# Recognition of a DUF6841 protein by a nanobody

A surface that mixes exposed backbone, small hydrophobic groups and long polar side chains poses a chemical problem: a binder must cover the nonpolar parts while compensating the polar ones for the water they lose. The site considered here, on a DUF6841 domain-containing protein from Alphaproteobacteria, combined such features across a loop, strands and helices.

Target sequence: MDAQVRKLFERYERLFRKSLAGDADMDEVTSVYASAFIAASPAGIMVGKNDDQLKQAMEQGYARYRAIGTKEMRIRDVRISPIDEHHCVAHVAWTSIFARKGQTDVTIDFDVHYLVQKLAGEPKIFGWVSGDEQEVLRKHGIA

Starting nanobody (VHH): QVQLQESGGGLVQPGGSLRLSCAASGTVFYLTILGWYRQAPGKERELVASISNIDETKYAESVEGRFTISRDNVKNTLYLQMNSLKPEDTAMYYCRDYWYDSWGQGTQVTVSS

Co-folded model of the target and the binder:
Amino acid sequence: MDAQVRKLFERYERLFRKSLAGDADMDEVTSVYASAFIAASPAGIMVGKNDDQLKQAMEQGYARYRAIGTKEMRIRDVRISPIDEHHCVAHVAWTSIFARKGQTDVTIDFDVHYLVQKLAGEPKIFGWVSGDEQEVLRKHGIA
Amino acid sequence: QVQLQESGGGLVQPGGSLRLSCAASGTVFYLTILGWYRQAPGKERELVASISNIDETKYAESVEGRFTISRDNVKNTLYLQMNSLKPEDTAMYYCRDYWYDSWGQGTQVTVSS
């Protein structure tokens, strides 16, 4: 279970990298998510389904990451807290790097805590808790 | 990309009502959190009300019970019904799409006798 969850996040990181390059298949990008999910942050709670609207939202989200100069998004660490034989929390430490014209790159570290379910198939993300990403970007002058 | 346009502001007497609208284009309202903010002269911009994609709402204490946020997903429009208006509510009001951190240009609300 632990190894397959780590492999899920290696794949997620790879898909993120492809998406920043503008060359991602949204079917692959959304394949890491379950059929439904809950996302929470200090800004509020969002509930979604893994459907065409999610694909559109993800494509628009990655387009925004490209527009604000996102150069790299990599995982520093994955710490797994088991809940039961089918469920865990993956505490993922991310590093993001933003290019700025004529200036030094900006590095921002942040954590996201993912709810992961693994039944008979591959593990899937069915929720996450994050910080206020937009506020962090604004404070660093990136967005 | 995302464009937000507020309307419905104006001059009103204390105790009166206004309904603000925010029309959105170029976005999927379904997967975002929407909000109304206001900024009075010489003050910081502050959150007035927000609504999630599951209609979970939040209000500033100063407006709770007097203001109601709502949205129409068919028209891609966010609303703020403002009742029992007070001079302290005088401000430029802005709508915001949290997902893209997009803001409208604002609509002025002035409450004076």

Numbering runs sequentially along each chain, without an antibody numbering scheme. All structures and effects on binding were computed, not measured, and reflect how a structure prediction model judged the interface.

Initially, the nanobody's CDR1 and CDR2 loops lay mainly against target residues Ala43 to Val47, while CDR3 reached the target's Gln60, Asp132 and Gln134. Each variant was made from the running best and compared with it. Replaced residues always belong to the nanobody, and their contact partners to the target.

## 1. S52R

Ser52 in CDR2 only grazed the target's Ile45. With arginine there, predicted affinity was far lower, and the starting design was kept. No reliable bound arrangement emerged. A long, charged side chain may have found too little room beside this strand.

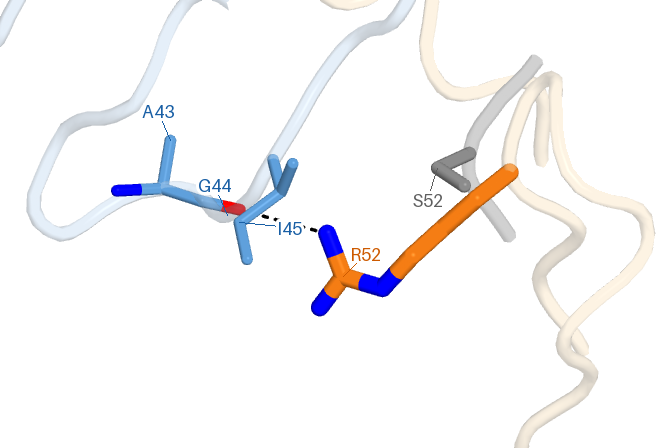
S52R beside target Ala43, Gly44 and Ile45, with the old side chain gray, the new one orange and target residues blue. The close-ups each come from a single predicted structure, whose polar contacts are dashed; some don't hold up in repeat predictions, and the text doesn't count them.

## 2. Y100L

Tyr100 in CDR3 lay against the target's Gln60 and hydrogen-bonded to it. Leucine ranked better and entered the running best. It packed against both Gln60 and Arg64, and its backbone formed a hydrogen bond with Arg64. Elsewhere, the nanobody's Leu31 shifted from Met46 to Leu54, and its Lys58 bonded to the Pro42 backbone. Leucine probably suited the methylene stretches of the glutamine and arginine side chains.

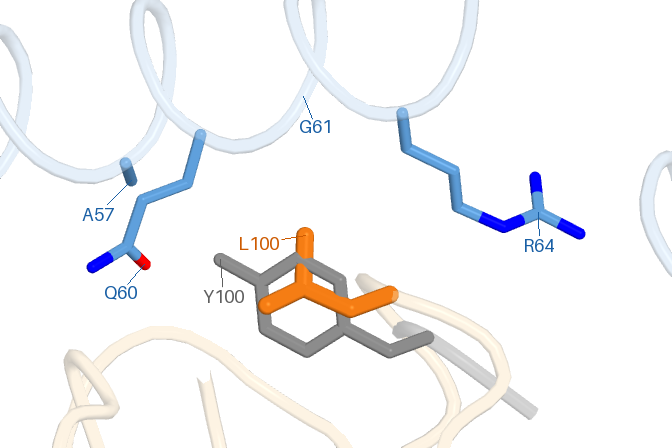
Y100L with target Gln60, Gly61 and Arg64.

## 3. L31V, I54Y and K58E

Leu31 in CDR1 touched the target's Leu54 and Ala57. In CDR2, Ile54 rested on Val47 and Lys58 bonded to the Pro42 backbone. The calculation strongly disfavored this variant, which was dropped without yielding a dependable complex. Glutamate cannot donate a hydrogen bond to a carbonyl as lysine can, but either change in size could also have been responsible.

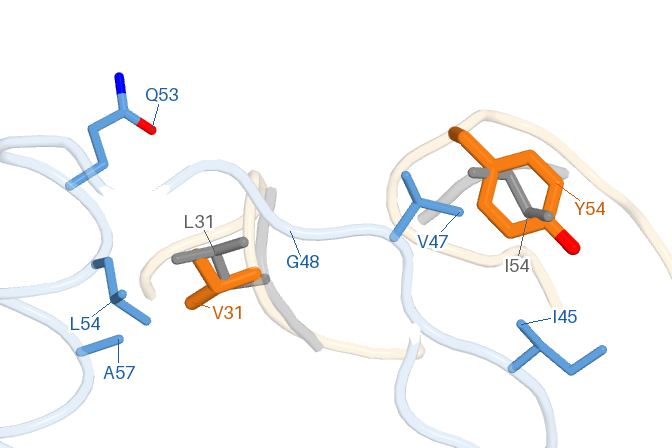
L31V and I54Y near target Val47, Leu54 and Ala57.

## 4. D101N

Asp101 in CDR3 formed a salt bridge with the target's Arg64 and contacted Gln134. The amide left predicted affinity essentially unchanged and was not adopted. Asn101 retained only the Gln134 contact, while the nanobody's Tyr98 lost its hold on Asp132 and Gln134. The salt bridge seemed dispensable, perhaps because water weakens exposed ion pairs.

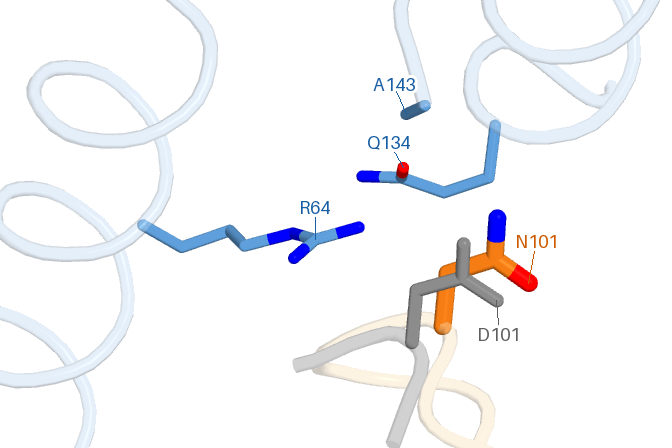
D101N with target Arg64 and Gln134.

## 5. I54L and Y98K

Ile54 covered the target's Val47, while Tyr98 in CDR3 touched Ala43, Asp132 and Gln134 and hydrogen-bonded to Asp132 and the Glu133 backbone. The pair was predicted to diminish binding sharply and was discarded. The model could not place the nanobody confidently. Lysine might have complemented the nearby acids, but it lacks a flat packing face; the effect of Leu54 could not be separated.

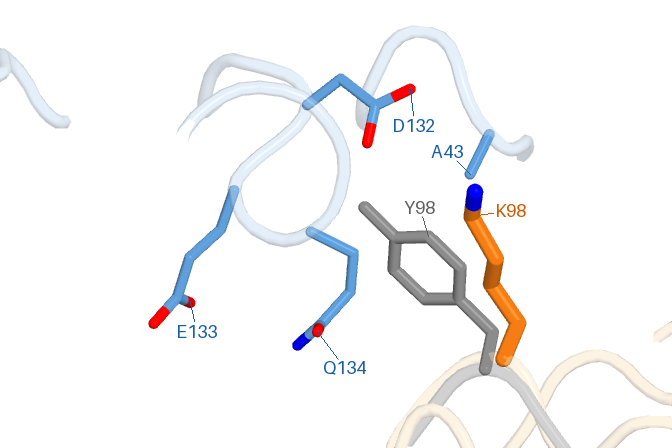
Y98K among target Ala43, Asp132, Glu133 and Gln134.

## 6. I54L and L100F

The same replacement over the target's Val47 was combined with one at Leu100, which lay on Gln60 and Arg64. This variant ranked far worse, gave no credible complex and was set aside. All three variants altering Ile54 had fared badly, hinting that its β-branched shape mattered, although it was never changed alone.

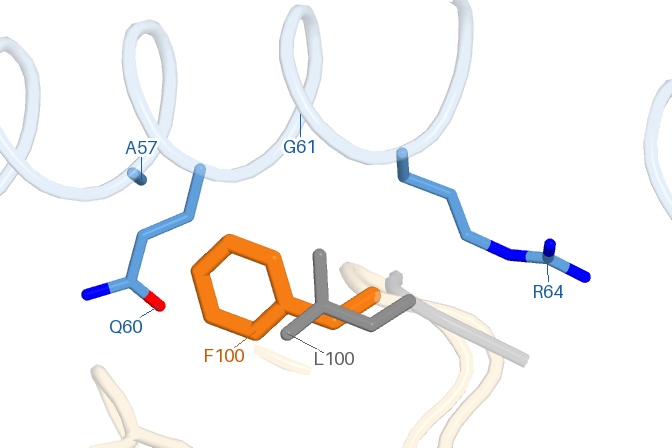
L100F beside target Gln60, Gly61 and Arg64.

## 7. L31F and S102Y

Leu31 contacted the target's Leu54 and Ala57, whereas Ser102 in CDR3 had no stable partner. The two aromatic replacements were expected to enhance affinity, and both were carried forward. Phe31 reached Phe37, Met46, Val47, Gly48 and Trp128, and Tyr102 settled against Arg64, although the nanobody's Leu100 and Trp99 each lost a packing contact. Fuller coverage of a hydrophobic patch, a ring against arginine, or both could explain the gain.

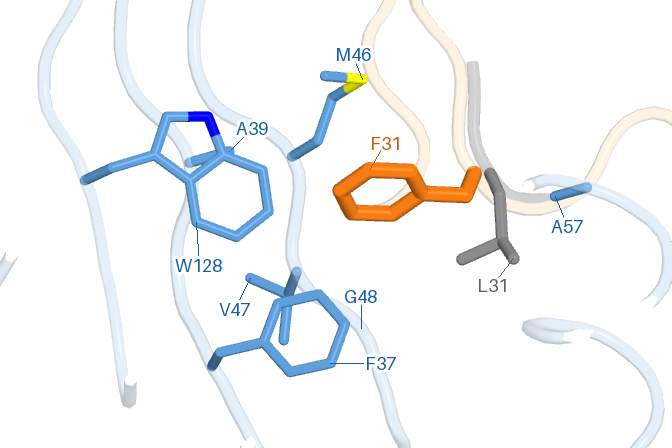
L31F with target Phe37, Met46, Val47, Gly48 and Trp128.

## 8. S50N, R96I and D101N

Ser50 in CDR2 and Arg96 in CDR3 made only glancing contact with the target's Ala43 and Gln134, respectively. Asp101 paired with Arg64 and touched Gln134. Predicted affinity was higher, making this the running best. Asn50 hydrogen-bonded to the Ala43 backbone, Ile96 packed on Gln134, and Asn101 spread across Glu133, Gln134 and Leu137 while keeping a backbone bond to Arg64. A neutral amide may approach Glu133 more easily than a carboxylate, but D101N alone had made no difference earlier, so its share was uncertain.

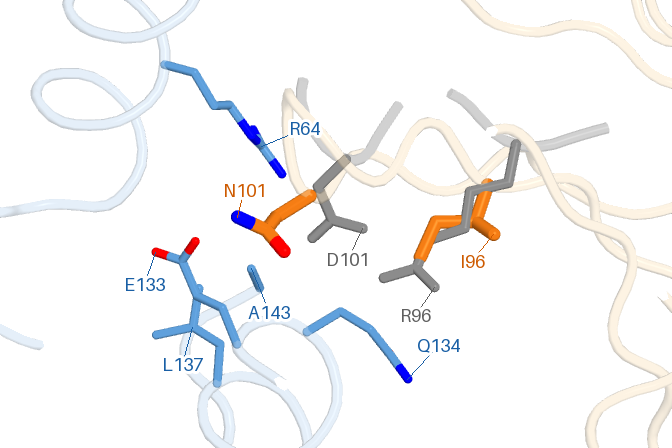
D101N and R96I near target Arg64, Glu133, Gln134 and Leu137.

## 9. I96R and Y102S

Ile96 lay on the target's Gln134 and Tyr102 on Arg64. Restoring both original residues was predicted to diminish binding, so the running best stood. Both contacts faded, as did packing by the nanobody's Tyr98, Leu100 and Asn101. At least one of the two positions apparently helped to seat CDR3.

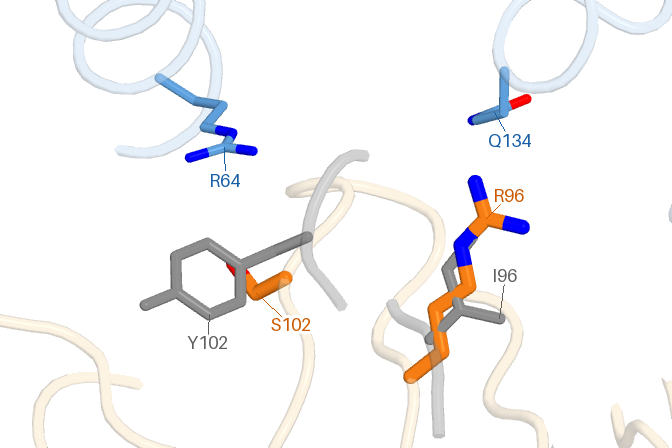
I96R and Y102S with target Arg64 and Gln134.

## 10. Y30N and I33L

In CDR1, Tyr30 leaned on the target's Gln53, and Ile33 covered Ala43, Gly44 and Met46. The calculation favored the variant, and both replacements were retained. Asn30 hydrogen-bonded to Gln53, while Leu33 kept the same partners. The nanobody's Gly26 and Val28 now engaged the helix bearing Gln53, Gln56 and Gln60, although Phe31 left Val47, Gly48 and Trp128. CDR1 seemed to have settled more favorably along that helix.

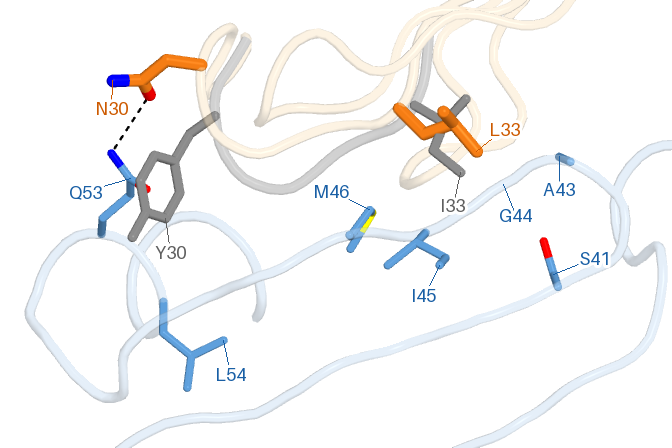
I33L and Y30N near target Ala43, Gly44, Met46 and Gln53.

## 11. L33Y and N50Y

Leu33 covered the target's Ala43, Gly44 and Met46, and Asn50 bonded to the Ala43 backbone. The two tyrosines ranked worse and were not kept. Tyr33 preserved the contacts, but Tyr50 exchanged the hydrogen bond for packing on Gly44. The nanobody's framework Arg45 also came near the target's Arg138. The lost bond or this like-charge approach may have been costly.

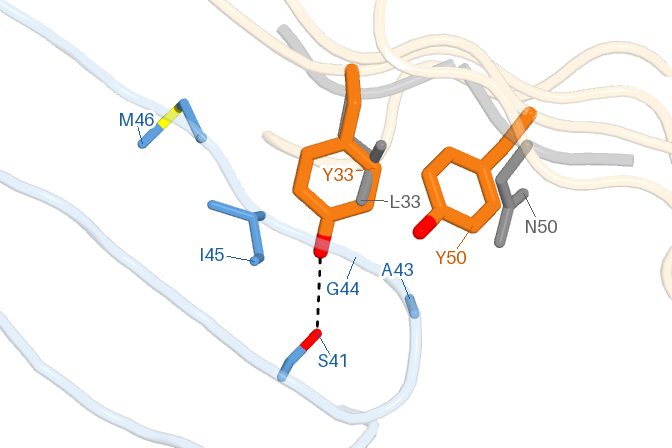
L33Y and N50Y against target Ala43, Gly44 and Met46.

## 12. S52I and Y102N

Ser52 brushed the target's Ile45, and Tyr102 rested on Arg64. Predicted affinity fell steeply, no trustworthy complex was obtained, and the variant was dropped. Together with S52R, this suggested limited space at position 52, though losing the tyrosine may have contributed.

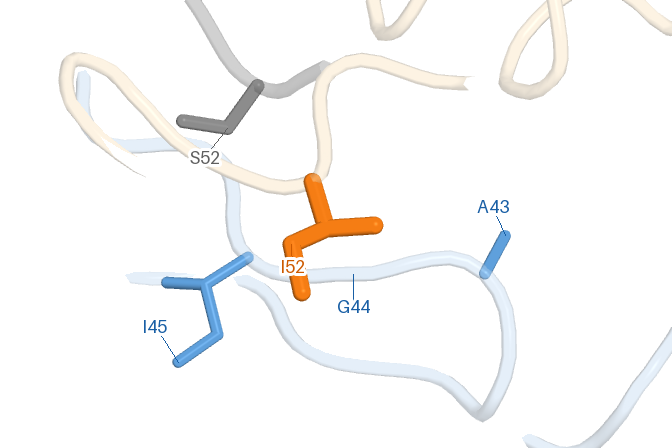
S52I beside target Ala43, Gly44 and Ile45.

## 13. V28L and Y98F

Val28 in CDR1 packed on the target's Gln53, Gln56 and Ala57, with a backbone bond to Gln60; Tyr98 touched Ala43 and Gln134. These conservative replacements were expected to reduce affinity and were left behind. Phe98 kept both partners, but Leu28 traded Gln53 packing and the backbone bond for packing on Gln60. The nanobody's Asn30 also lost its bond to Gln53. The longer side chain may have displaced CDR1, although the missing tyrosine hydroxyl could also have mattered.

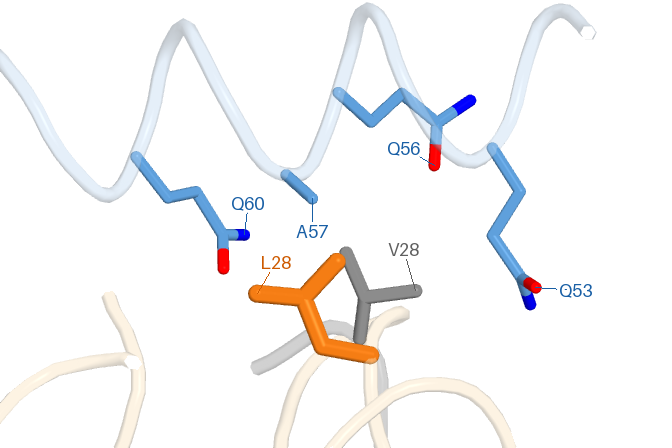
V28L with target Gln53, Gln56, Ala57 and Gln60.

## 14. Y98M and N101R

Tyr98 spanned the target's Ala43 and Gln134, while Asn101 hydrogen-bonded to Arg64, Glu133 and Gln134 and touched Leu137. The variant was heavily disfavored by the calculation, leaving the running best unchanged. Arg101 gained a salt bridge with Glu133, but Met98 scarcely reached Ala43, and the nanobody's Asn30 and framework Tyr37 lost hydrogen bonds. The new ion pair apparently could not offset the wider losses.

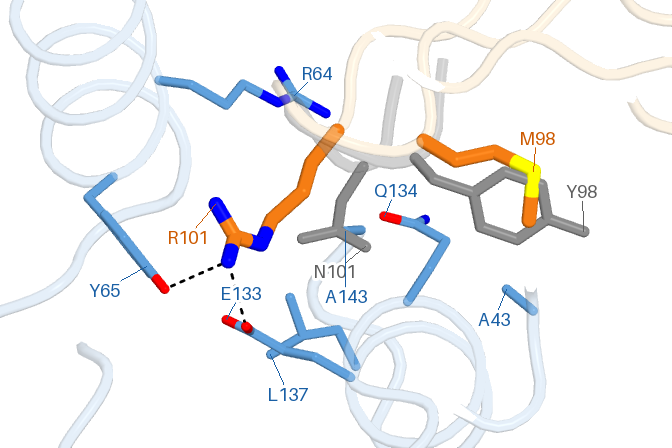
N101R and Y98M near target Ala43, Arg64, Glu133 and Gln134.

## 15. W99F, N101Y and Y102S

Trp99 in CDR3 packed on the target's Met46, Ala57 and Met58 and bonded to the Ala57 backbone. Asn101 engaged Arg64, Glu133, Gln134 and Leu137, and Tyr102 covered Arg64. The combination ranked much worse and was abandoned. Tyr101 made extensive contacts, including Tyr65, but Phe99 held only Ala57 and Ser102 was nearly free. Phenylalanine lacks both the breadth and the NH donor of an indole, one plausible source of the decline.

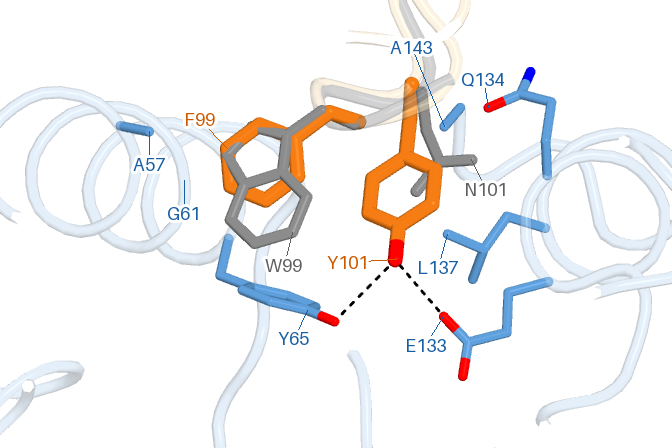
N101Y and W99F with target Ala57, Tyr65, Glu133, Gln134 and Leu137.

## 16. T32M and W99K

Thr32 in CDR1 lightly touched the target's Met46, which Trp99 covered along with Ala57 and Met58. A large reduction in affinity was expected, and neither replacement was kept. Met32 found no lasting partner, and Lys99 made only a backbone bond to Gln134. Loss of the indole from this nonpolar patch was again a likely cause, though not an isolated one.

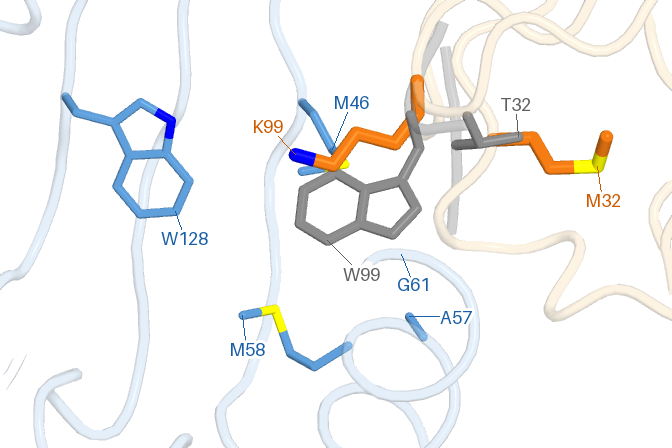
W99K and T32M near target Met46, Ala57 and Met58.

## 17. T27L and Y102I

Thr27 in CDR1 skimmed the target's Gln60, and Tyr102 packed on Arg64. The variant ranked about level with the running best, which was retained. Leu27 remained peripheral and Ile102 still packed on Arg64, suggesting that nonpolar bulk at position 102 could serve without an aromatic ring.

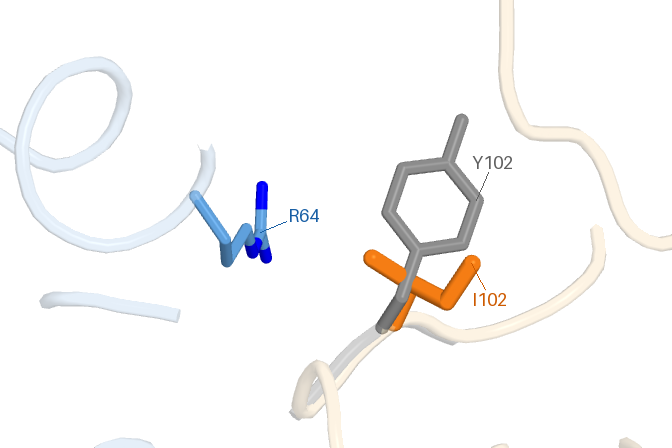
Y102I beside target Arg64.

## 18. L100Y

Leu100 lay against the target's Gln60 and Arg64, with a backbone bond to the latter. Predicted affinity was lower with the original tyrosine, so leucine stayed. Tyr100 regained its hydrogen bond to Gln60 and touched Gly61, but gave up packing on Arg64. As in variant 2, that packing appeared to be worth more than the extra polar contact.

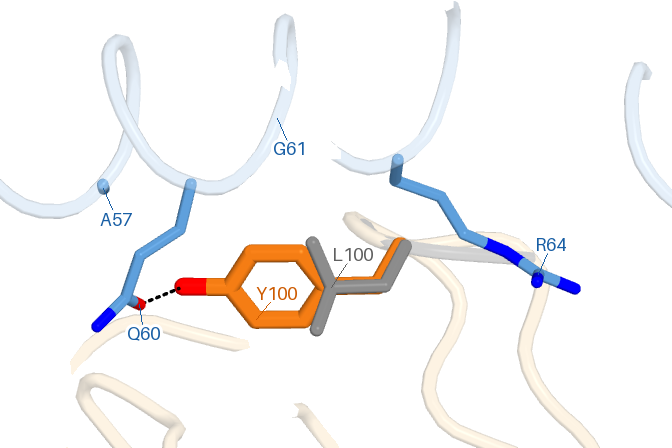
L100Y with target Gln60, Gly61 and Arg64.

## The resulting design and the target's preferences

Variant 10 was the best overall. It ranked far better than the start and had a confidently predicted interface, carrying Y30N, L31F, I33L, S50N, R96I, Y100L, D101N and S102Y.

Final nanobody: QVQLQESGGGLVQPGGSLRLSCAASGTVFNFTLLGWYRQAPGKERELVANISNIDETKYAESVEGRFTISRDNVKNTLYLQMNSLKPEDTAMYYCIDYWLNYWGQGTQVTVSS

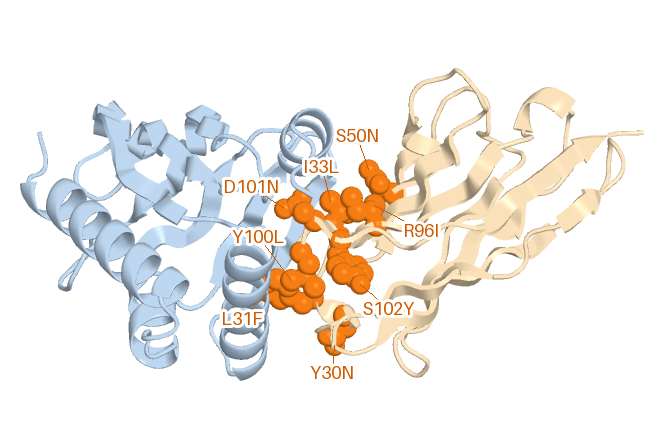
The final complex, with the target pale blue, the nanobody pale orange and side chains that differ from the start as orange spheres.

The predictions favored an aromatic core, with the nanobody's Phe31 and Trp99 covering the target's Met46, Ala57 and their hydrophobic neighbors, and Tyr98 spanning Ala43 and Gln134. Around it they favored aliphatic side chains: Val28 on the glutamine-rich helix, Leu33 over Ala43 and Gly44, Ile54 on Val47, and Ile96 on Gln134. The target's Arg64 was well served by Leu100 and by tyrosine or isoleucine at position 102.

Among polar groups, the predictions favored the nanobody's Asn30 facing Gln53, Asn101 facing Glu133 and Gln134, and Asn50 and Lys58 bonding to the backbone of the target's Pro42–Ala43 loop. They argued against enlarging Ser52, restoring tyrosine at position 100, disturbing Ile54, Tyr98 or Trp99, and pursuing salt bridges at the expense of packing. Only the preferences at positions 52 and 100, and the indifference to D101N, came from single replacements; the rest were inferred from combinations.